The binder covered a surface on a lipocalin-like domain-containing protein from Pseudomonadota. This surface included a loop rich in proline, methionine and tryptophan, a short helix bearing alanines and acidic residues, and exposed lysine and arginine side chains. The structures and binding changes described here were all computed, and none was measured in a laboratory.

Target sequence: MFLSKRYSIFIVSIVCLSQHVSASAIEQPSIAGSWVLESYKVEDQATHHFIPAMGEHPTGRVIFTQDHRINFVLTGDNRSKTATTDTEKAALLDSVIAYTGMWSLKENQWCTDVESAWNPKWVGTQQCREFHIHGNTLDVLTPWRQMPNWPGITRSIITFKKDI

Starting binder, a minibinder of 82 residues: QINFAALGFRLDQLDDVETPEDLEAAARSFLELYRYKRKTQPFYAKFPDLTDEEVREEFLVMLERALAFKEEYGAEDYLAYM

The two are predicted to dock like this:
């Protein structure tokens, strides 16, 4: 009769279960969901002043689906509801950012393979953004750079709050 | 110096300026947009009331800086600015 050899199997099962539980307990926050725009600002590195690049009260939303689709819409403040001149229409175009595509993650960035955009030059490109999630807040950052349209070193900070 | 960061001018459209006529049209469009935004938006109302020539000079400085930016960082970073 072989009685002792049957009990060794249970020990292996216990070890496998504890490793599986540990892996699932360290899950990172998901970017998936609907995020409502809170602010869009440009920060000057030398002064720490914020420039409201889309006005004081921009509106927008970004949606990341579980099947890796993204819809991004942002509209600036002070958009005229009437536009009959070419200049008025140009100002409306300058105050919108809108694109769709397929998102993926690369380290601390999401990347979008752009399918449709307000700027036709984005279509067929990959646009990546550094982001940080803290609770229900999504911060989207650009690097510190000397941009052509500002005399100092700046970065952009776009802040969203999770909606659902 | 003039702070144009909030104008919303697409810096990538400067790639489409190929001829002196294109440059003149782009400069005129920029001037009209500068004046319109100063008149209609609280943030831009703080910008100085420049002459047409002064606005043109600022546009040319921005064009020169945009070309230098593309040389240093490449077209992908320039296109991705926002």
């Amino acid at each position: 009769m072989f009685l002792s050899k049957r009990y060794s199997i249970f020990i292996v099962s216990i070890v496998c279960l504890s490793q599986h539980v540990s892996a699932s307990a360290i899950e990172q926050p998901s970017i998936a969901g609907s995020w409502v725009l809170e602010s869009y600002k440009v920060e000057d590195q030398a002064t720490h002043h914020f420039i409201p690049a889309m006005g004081e009260h921009p509106t927008g939303r970004v949606i990341f689906t579980q099947d890796h689709r993204i819809n991004f819409v942002l509209t600036g403040d002070n958009r005229s509801k009437t536009a009959t001149t070419d200049t008025e229409k140009a100002a409306l175009l300058d105050s919108v950012i809108a694109y769709t595509g397929m998102w993926s993650l690369k380290e601390n960035q999401w990347c979008t393979d752009v399918e449709s955009a307000w700027n036709p030059k984005w279509v067929g490109t990959q646009q990546c953004r550094e982001f940080h999630i803290h609770g229900n807040t999504l911060d989207v950052l650009t690097p510190w750079r000397q941009m052509p349209n500002w005399p100092g070193i700046t970065r952009s900070i776009i802040t969203f709050k999770k909606d659902i | 110096q003039i702070n144009f960061a909030a104008l919303g001018f697409r810096l990538d459209q400067l790639d489409d300026v190929e001829t002196p006529e294109d440059l003149e049209a782009a400069a005129r469009s920029f001037l009209e947009l500068y004046r319109y935004k100063r008149k209609t938006q609280p943030f831009y109302a703080k910008f100085p009331d420049l002459t047409d020539e002064e606005v043109r000079e600022e546009f040319l400085v921005m064009l020169e800086r945009a070309l230098a930016f593309k040389e240093e960082y490449g077209a992908e970073d320039y296109l991705a600015y926002m």

At the start, the binder's first, second and fourth helices gathered around the target loop running from Arg145 to Pro151. Its third helix lay against the target helix containing Thr87 to Asp94, and its C-terminal end reached target Lys121, Trp122 and Arg129. Replacements always refer to binder residues, and each variant was built on the current lead and compared with it.

## Positions 73, 77 and 81

The first variant had arginine in place of Tyr73, asparagine in place of Asp77 and phenylalanine in place of Tyr81. Tyr73 had rested against target Arg145, Asp77 had formed a salt bridge with it, and Tyr81 had touched target Met147 and hydrogen-bonded to Asn149.

It ranked far worse, and the model could not place it reliably. Removing a negative charge and adding a positive one beside target Arg145 was plausibly unfavorable, although the three effects could not be separated.

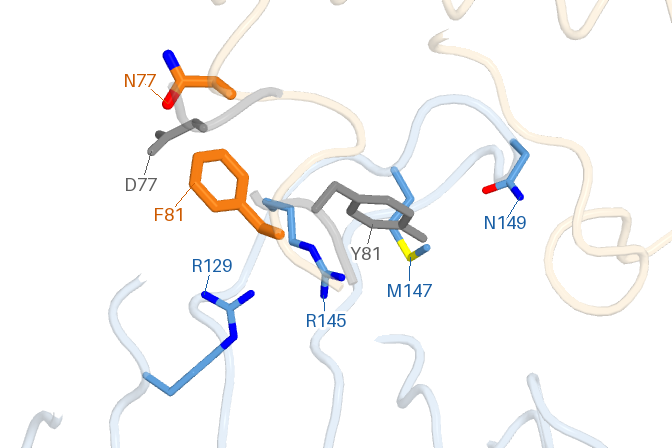
Phenylalanine in place of Tyr81 and asparagine in place of Asp77, with old side chains in gray, new ones in orange, and target Arg129, Arg145, Met147 and Asn149 in blue. The close-ups each come from a single predicted structure, whose polar contacts are dashed; some don't hold up in repeat predictions, and the text doesn't count them.

## Positions 1, 4 and 11

This variant carried arginine in place of Gln1, isoleucine in place of Phe4 and glutamine in place of Leu11. Gln1 had touched target Pro151, Phe4 had made a backbone hydrogen bond to Asn149, and Leu11 had leaned on Pro148 and Asn149.

Predicted affinity decreased. Arg1 and Ile4 found no lasting partner, Gln11 only grazed target Lys121, and binder Asp12 and Asp16 lost polar links to the target. Together the replacements seemed to loosen the hold on the target loop.

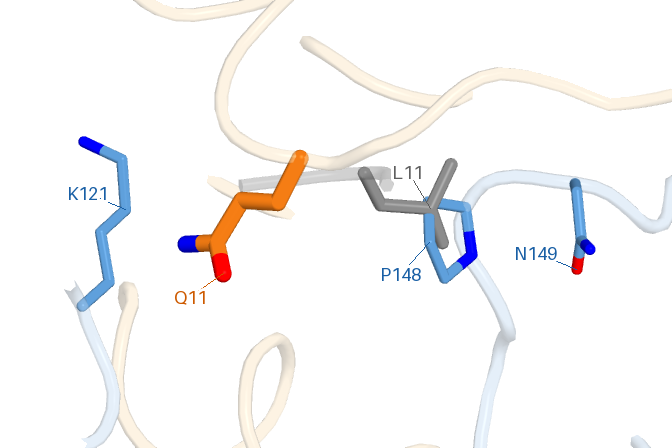
Glutamine in place of Leu11, with target Lys121, Pro148 and Asn149.

## Positions 4, 41 and 65

Next came threonine in place of Phe4, asparagine in place of Gln41 and isoleucine in place of Arg65. The old residues had contacted target Asn149, Asn78 and Pro148, respectively.

The calculation strongly disfavored the variant and gave no dependable complex. Two long side chains beside the target loop had been shortened at once, which may have left it poorly covered.

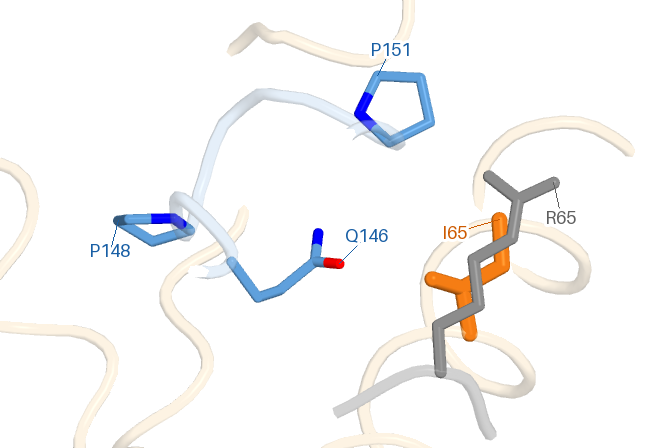
Isoleucine in place of Arg65, with target Gln146, Pro148 and Pro151.

## Positions 33, 36 and 82

The replacements were phenylalanine in place of Leu33, lysine in place of Tyr36 and valine in place of Met82. Leu33 and Tyr36 had covered the target helix around Ala91, while Met82 had met target Trp122.

By the model, this variant was much less likely to bind, and its position remained uncertain. Lysine probably substituted poorly for a ring lying flat on a helix, but either of the other replacements could have contributed.

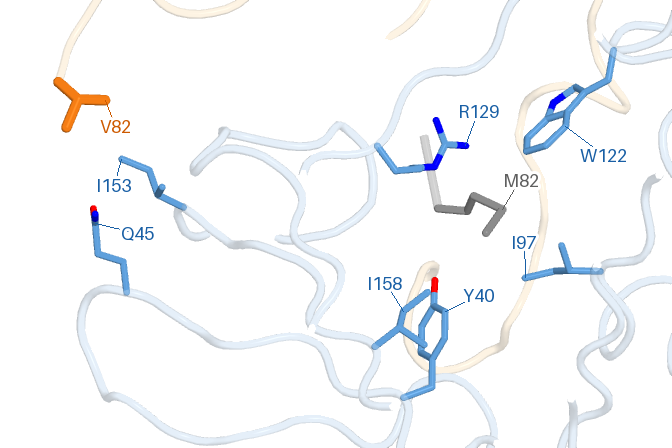
Valine in place of Met82, with the variant laid onto the earlier pose near target Tyr40, Ile97, Trp122 and Arg129.

## Position 11

A single replacement put valine in place of Leu11, which had lain against target Pro148 and Asn149.

The variant ranked better and became the current lead. Val11 kept the contact with Pro148. Binder Leu7 now reached target Trp150, while Asn3 lost Trp150 and Phe4 lost Asn149. A smaller side chain that remained nonpolar may have let the first helix settle differently against the loop.

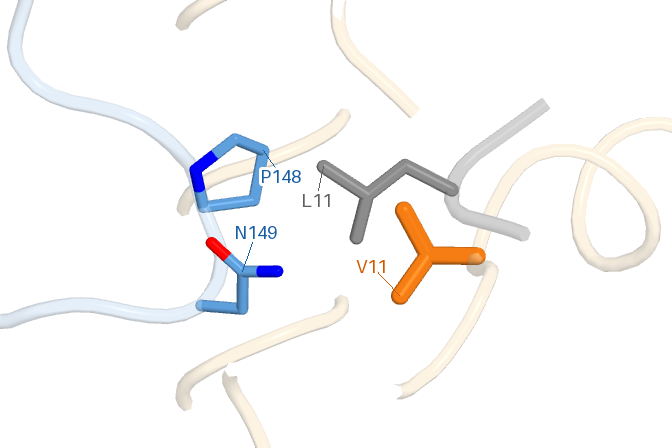
Valine in place of Leu11, with target Pro148 and Asn149.

## Positions 6, 37 and 52

This variant combined phenylalanine in place of Ala6, arginine in place of Lys37 and phenylalanine in place of Asp52. In the current lead, the Ala6 backbone had hydrogen-bonded to target Asn149, Lys37 had touched Ala91 and paired with Asp94, and Asp52 had made no consistent contact.

Predicted affinity increased, and all three replacements were carried forward. Phe6 kept the backbone bond, Arg37 kept the salt bridge, and Phe52 stayed clear of the target. Binder Arg10 also paired with target Asp94, and Phe4 reached Ile51. The added charge pairing may have helped, but no single replacement could be credited.

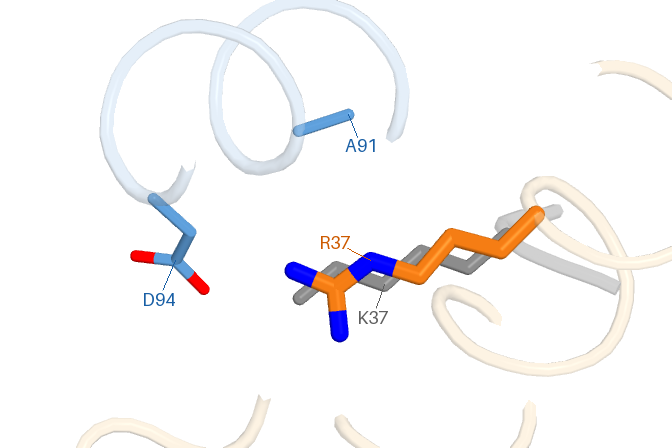
Arginine in place of Lys37, with target Ala91 and Asp94.

## Position 81

Here tryptophan was tried in place of Tyr81, which by then had no persistent contact with the target.

The ranking was about the same, so the current lead stayed. Trp81 lay against target Pro143 and Arg145, showing that new contacts need not improve a prediction.

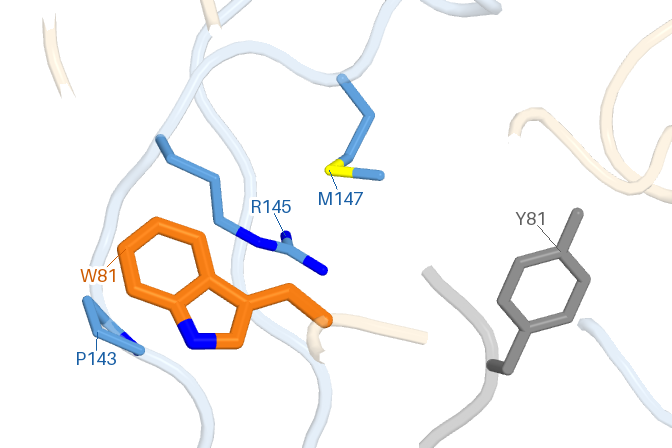
Tryptophan in place of Tyr81, with the old binder laid onto the new pose beside target Pro143, Arg145 and Met147.

## Position 82

Glutamine was put in place of Met82, which had lightly brushed target Tyr40, Trp122, Arg129 and Thr142.

The variant was inferior by the score. Gln82 only skimmed target Met147. At the other end of the binder, Phe4 lost target Ile51 and Trp150, and Ala5 took over from Phe6 in bonding to Asn149. Methionine's flexible, nonpolar chain may have suited the partly aromatic patch better than an amide, though this did not explain the distant shift.

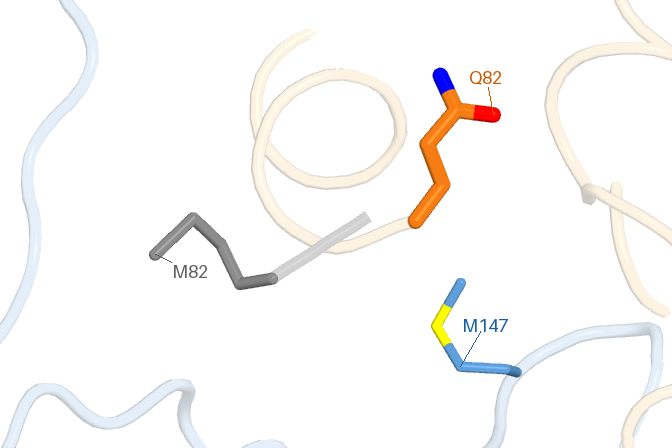
Glutamine in place of Met82, with the old binder laid onto the new pose beside target Met147.

## Position 69

The next variant had tyrosine in place of Phe69, whose ring had rested on target Arg145.

The calculation disfavored it. Tyr69 touched both Arg145 and Met147, but binder Phe4 and Phe6 lost the same contacts as in the preceding variant. The added hydroxyl may have been hard to accommodate beside the loop.

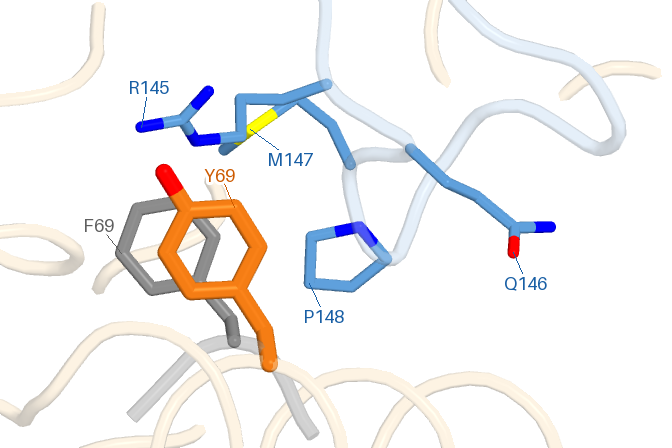
Tyrosine in place of Phe69, with target Arg145 through Pro148.

## Positions 4, 80 and 81

This variant had tyrosine in place of Phe4, phenylalanine in place of Ala80 and tryptophan in place of Tyr81. Phe4 had touched target Ile51 and Trp150, whereas the other two had lacked stable contacts.

It was superior by the score and became the current lead. Tyr4 retained Trp150. Phe80 lay against target Arg129 and bonded to it through the backbone, while Trp81 spread across Thr142, Pro143, Arg145 and Met147. Binder Asp77 regained its salt bridge with Arg145.

Aromatic rings stack well against arginine, which may explain the gain. Since Trp81 alone had made little difference, the improvement probably required at least one of its companions.

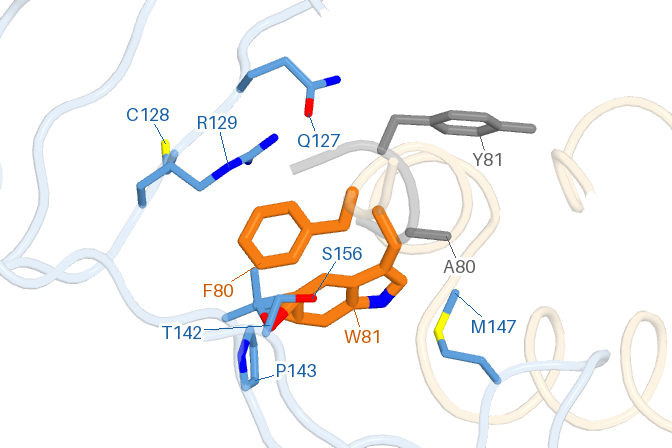
Tryptophan in place of Tyr81 and phenylalanine in place of Ala80, with target residues including Arg129, Thr142, Pro143 and Met147.

## Positions 3, 41 and 62

The replacements were tryptophan in place of Asn3, valine in place of Gln41 and valine in place of Met62. Asn3 had contacted target Trp150 and Pro151, Gln41 had grazed Asn78, and Met62 had covered Pro148 and Asn149.

The variant ranked worse. The new residues kept those partners, and Trp3 added target Ile51. However, binder Tyr4 lost Trp150, Leu14 lost Pro148, and Arg65 lost its hydrogen bond to the Pro148 backbone. The combination seemed to displace neighbors from the loop.

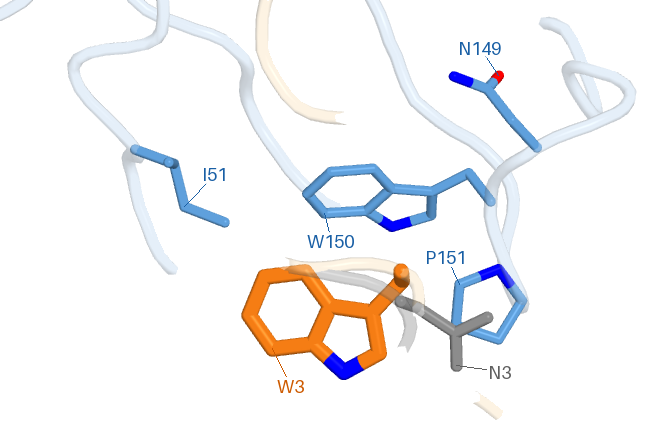
Tryptophan in place of Asn3, with target Ile51, Asn149, Trp150 and Pro151.

## Position 14

Valine was introduced in place of Leu14, which had been in contact with target Pro148.

Predicted affinity fell. Val14 no longer held the target, and binder Met62 and Arg65 also lost interactions with Pro148. Valine was probably too short here, although the same shortening had been favored at position 11.

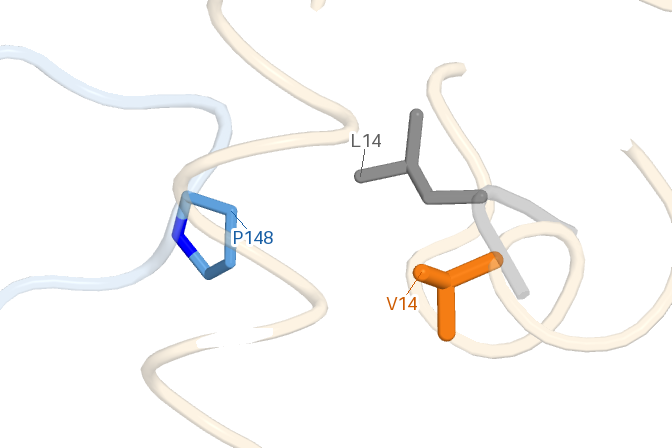
Valine in place of Leu14, with target Pro148.

## Position 69 again

This variant had leucine in place of Phe69, which now spanned target Arg145, Gln146 and Met147.

The model judged it less likely to bind. Leu69 contacted Gln146, Met147 and Pro148 but left Arg145, and the salt bridge from binder Asp77 disappeared. Taken with the tyrosine result, this suggested that the site preferred a flat ring without a polar tip.

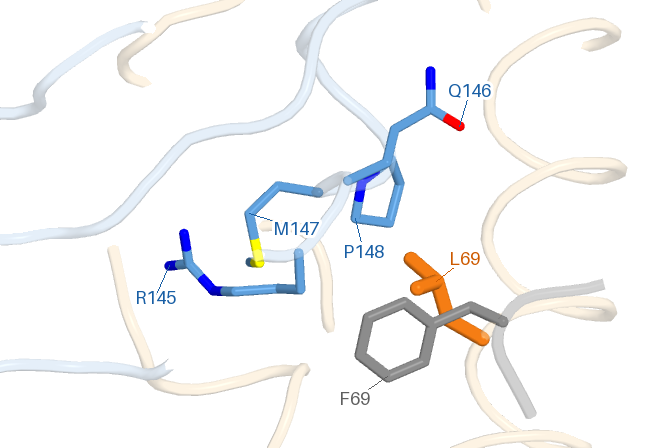
Leucine in place of Phe69, with target Arg145 through Pro148.

## Position 6

Glutamine was tested in place of Phe6, whose backbone had hydrogen-bonded to target Asn149.

The variant ranked far worse. Gln6 touched target Ile51, binder Ala5 bonded to Asn149, and binder Tyr4 and Leu7 both lost Trp150. Although Phe6 had met the target through its backbone, its nonpolar side chain may have helped position the whole first helix.

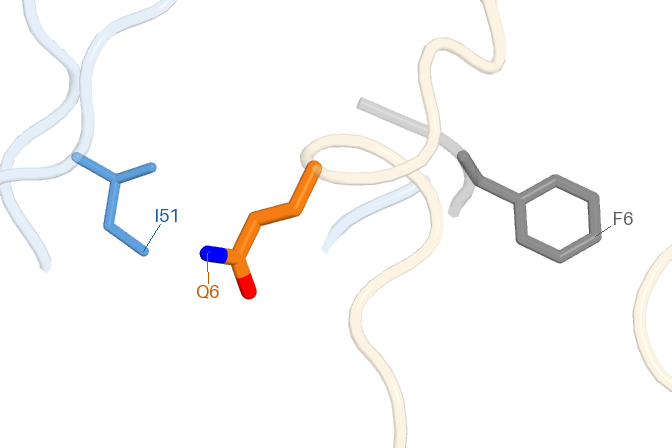
Glutamine in place of Phe6, with the old binder laid onto the new pose beside target Ile51.

## Positions 6, 40 and 73

This variant combined asparagine in place of Phe6, tyrosine in place of Thr40 and tryptophan in place of Tyr73. Phe6 had bonded to target Asn149, Thr40 had brushed Asn78, and Tyr73 had rested on Arg145.

Predicted affinity dropped sharply, and no trustworthy arrangement emerged. This agreed with an amide being unwelcome at position 6, but the two enlarged side chains could also have interfered.

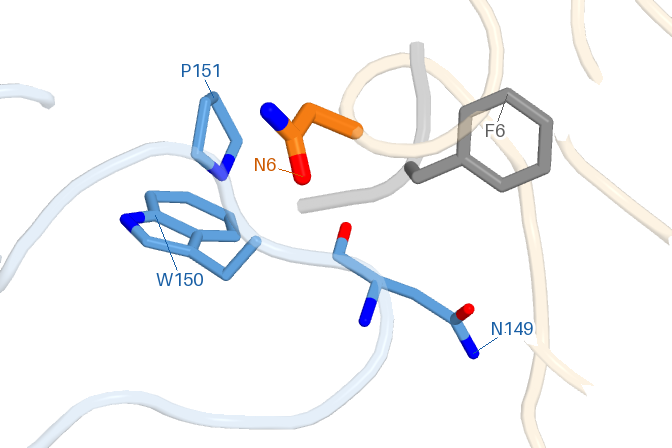
Asparagine in place of Phe6, with target Asn149, Trp150 and Pro151.

## Position 3

Lysine was put in place of Asn3, which had lain against target Trp150 and Pro151.

The calculation showed no clear preference, and the current lead was kept. Lys3 touched the same two residues, suggesting that either polar side chain could serve at this end of the loop.

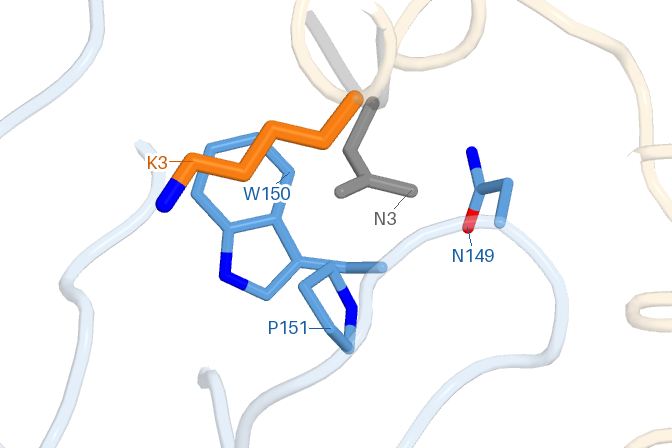
Lysine in place of Asn3, with target Asn149, Trp150 and Pro151.

## Positions 16, 62 and 79

The variant carried tyrosine in place of Asp16, arginine in place of Met62 and asparagine in place of Leu79. Asp16 had paired with target Lys121, and Met62 had covered Pro148 and Asn149. Leu79 had leaned on Lys121 and bonded through its backbone to Trp122.

It was strongly disfavored by the calculation. Tyr16 and Asn79 made only glancing contacts, while Arg62 bonded to the Asn149 backbone but left Pro148. Binder Asp15 picked up a salt bridge with target Lys121, yet Asp12 lost contacts there. Weakened enclosure of both Lys121 and Pro148 was a plausible cause.

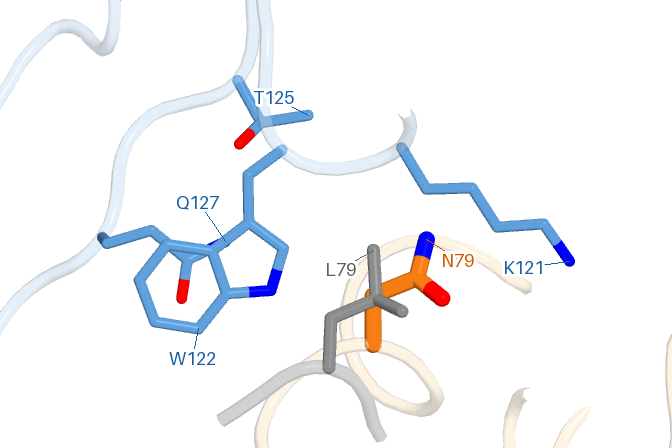
Asparagine in place of Leu79, with target Lys121, Trp122, Thr125 and Gln127.

## The resulting design and the target's preferences

The best design overall carried Tyr4, Phe6, Val11, Arg37, Phe52, Phe80 and Trp81 as its changes from the start. It ranked far better than the starting binder, and its interface was predicted with confidence.

Final sequence: QINYAFLGFRVDQLDDVETPEDLEAAARSFLELYRYRRKTQPFYAKFPDLTFEEVREEFLVMLERALAFKEEYGAEDYLFWM

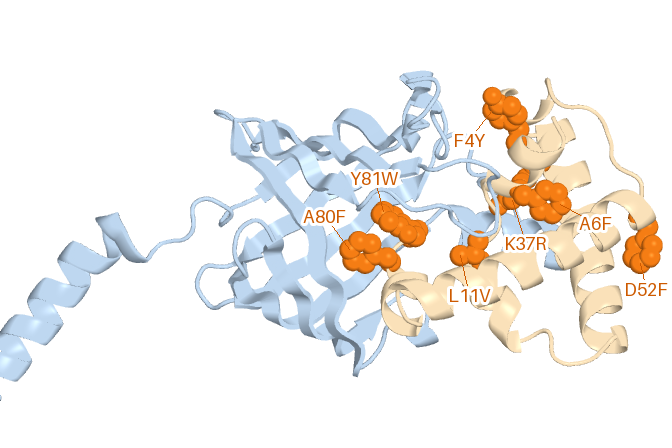
The final complex, with the target in pale blue, the binder in pale orange, and side chains differing from the start as orange spheres.

The predictions favored a closely fitted, largely nonpolar cradle for the target loop. Binder Val11, Leu14 and Met62 surrounded target Pro148, with Arg65 bonding to its backbone. Tyr4 and Leu7 met target Trp150, and the Phe6 backbone held Asn149. Aromatic binder residues Phe69, Tyr73 and Trp81 covered target Arg145, while Phe80 covered Arg129 and Met82 reached Ile97.

Complementary charges bordered this core. Binder Asp12 and Asp16 paired with target Lys121, Asp77 with target Arg145, and Arg10 and Arg37 with target Asp94. Binder Leu33 and Tyr36 covered the target helix at Ala91. Support for these positions came from modelled contacts and combined replacements, so their individual importance remained uncertain.

Single replacements gave the clearest guidance on what to avoid: glutamine at binder position 6 or 82, a shorter side chain at 14, and tyrosine or leucine at 69. Throughout, the predictions tended to favor designs that kept the target loop well seated, even over variants that gained contacts elsewhere.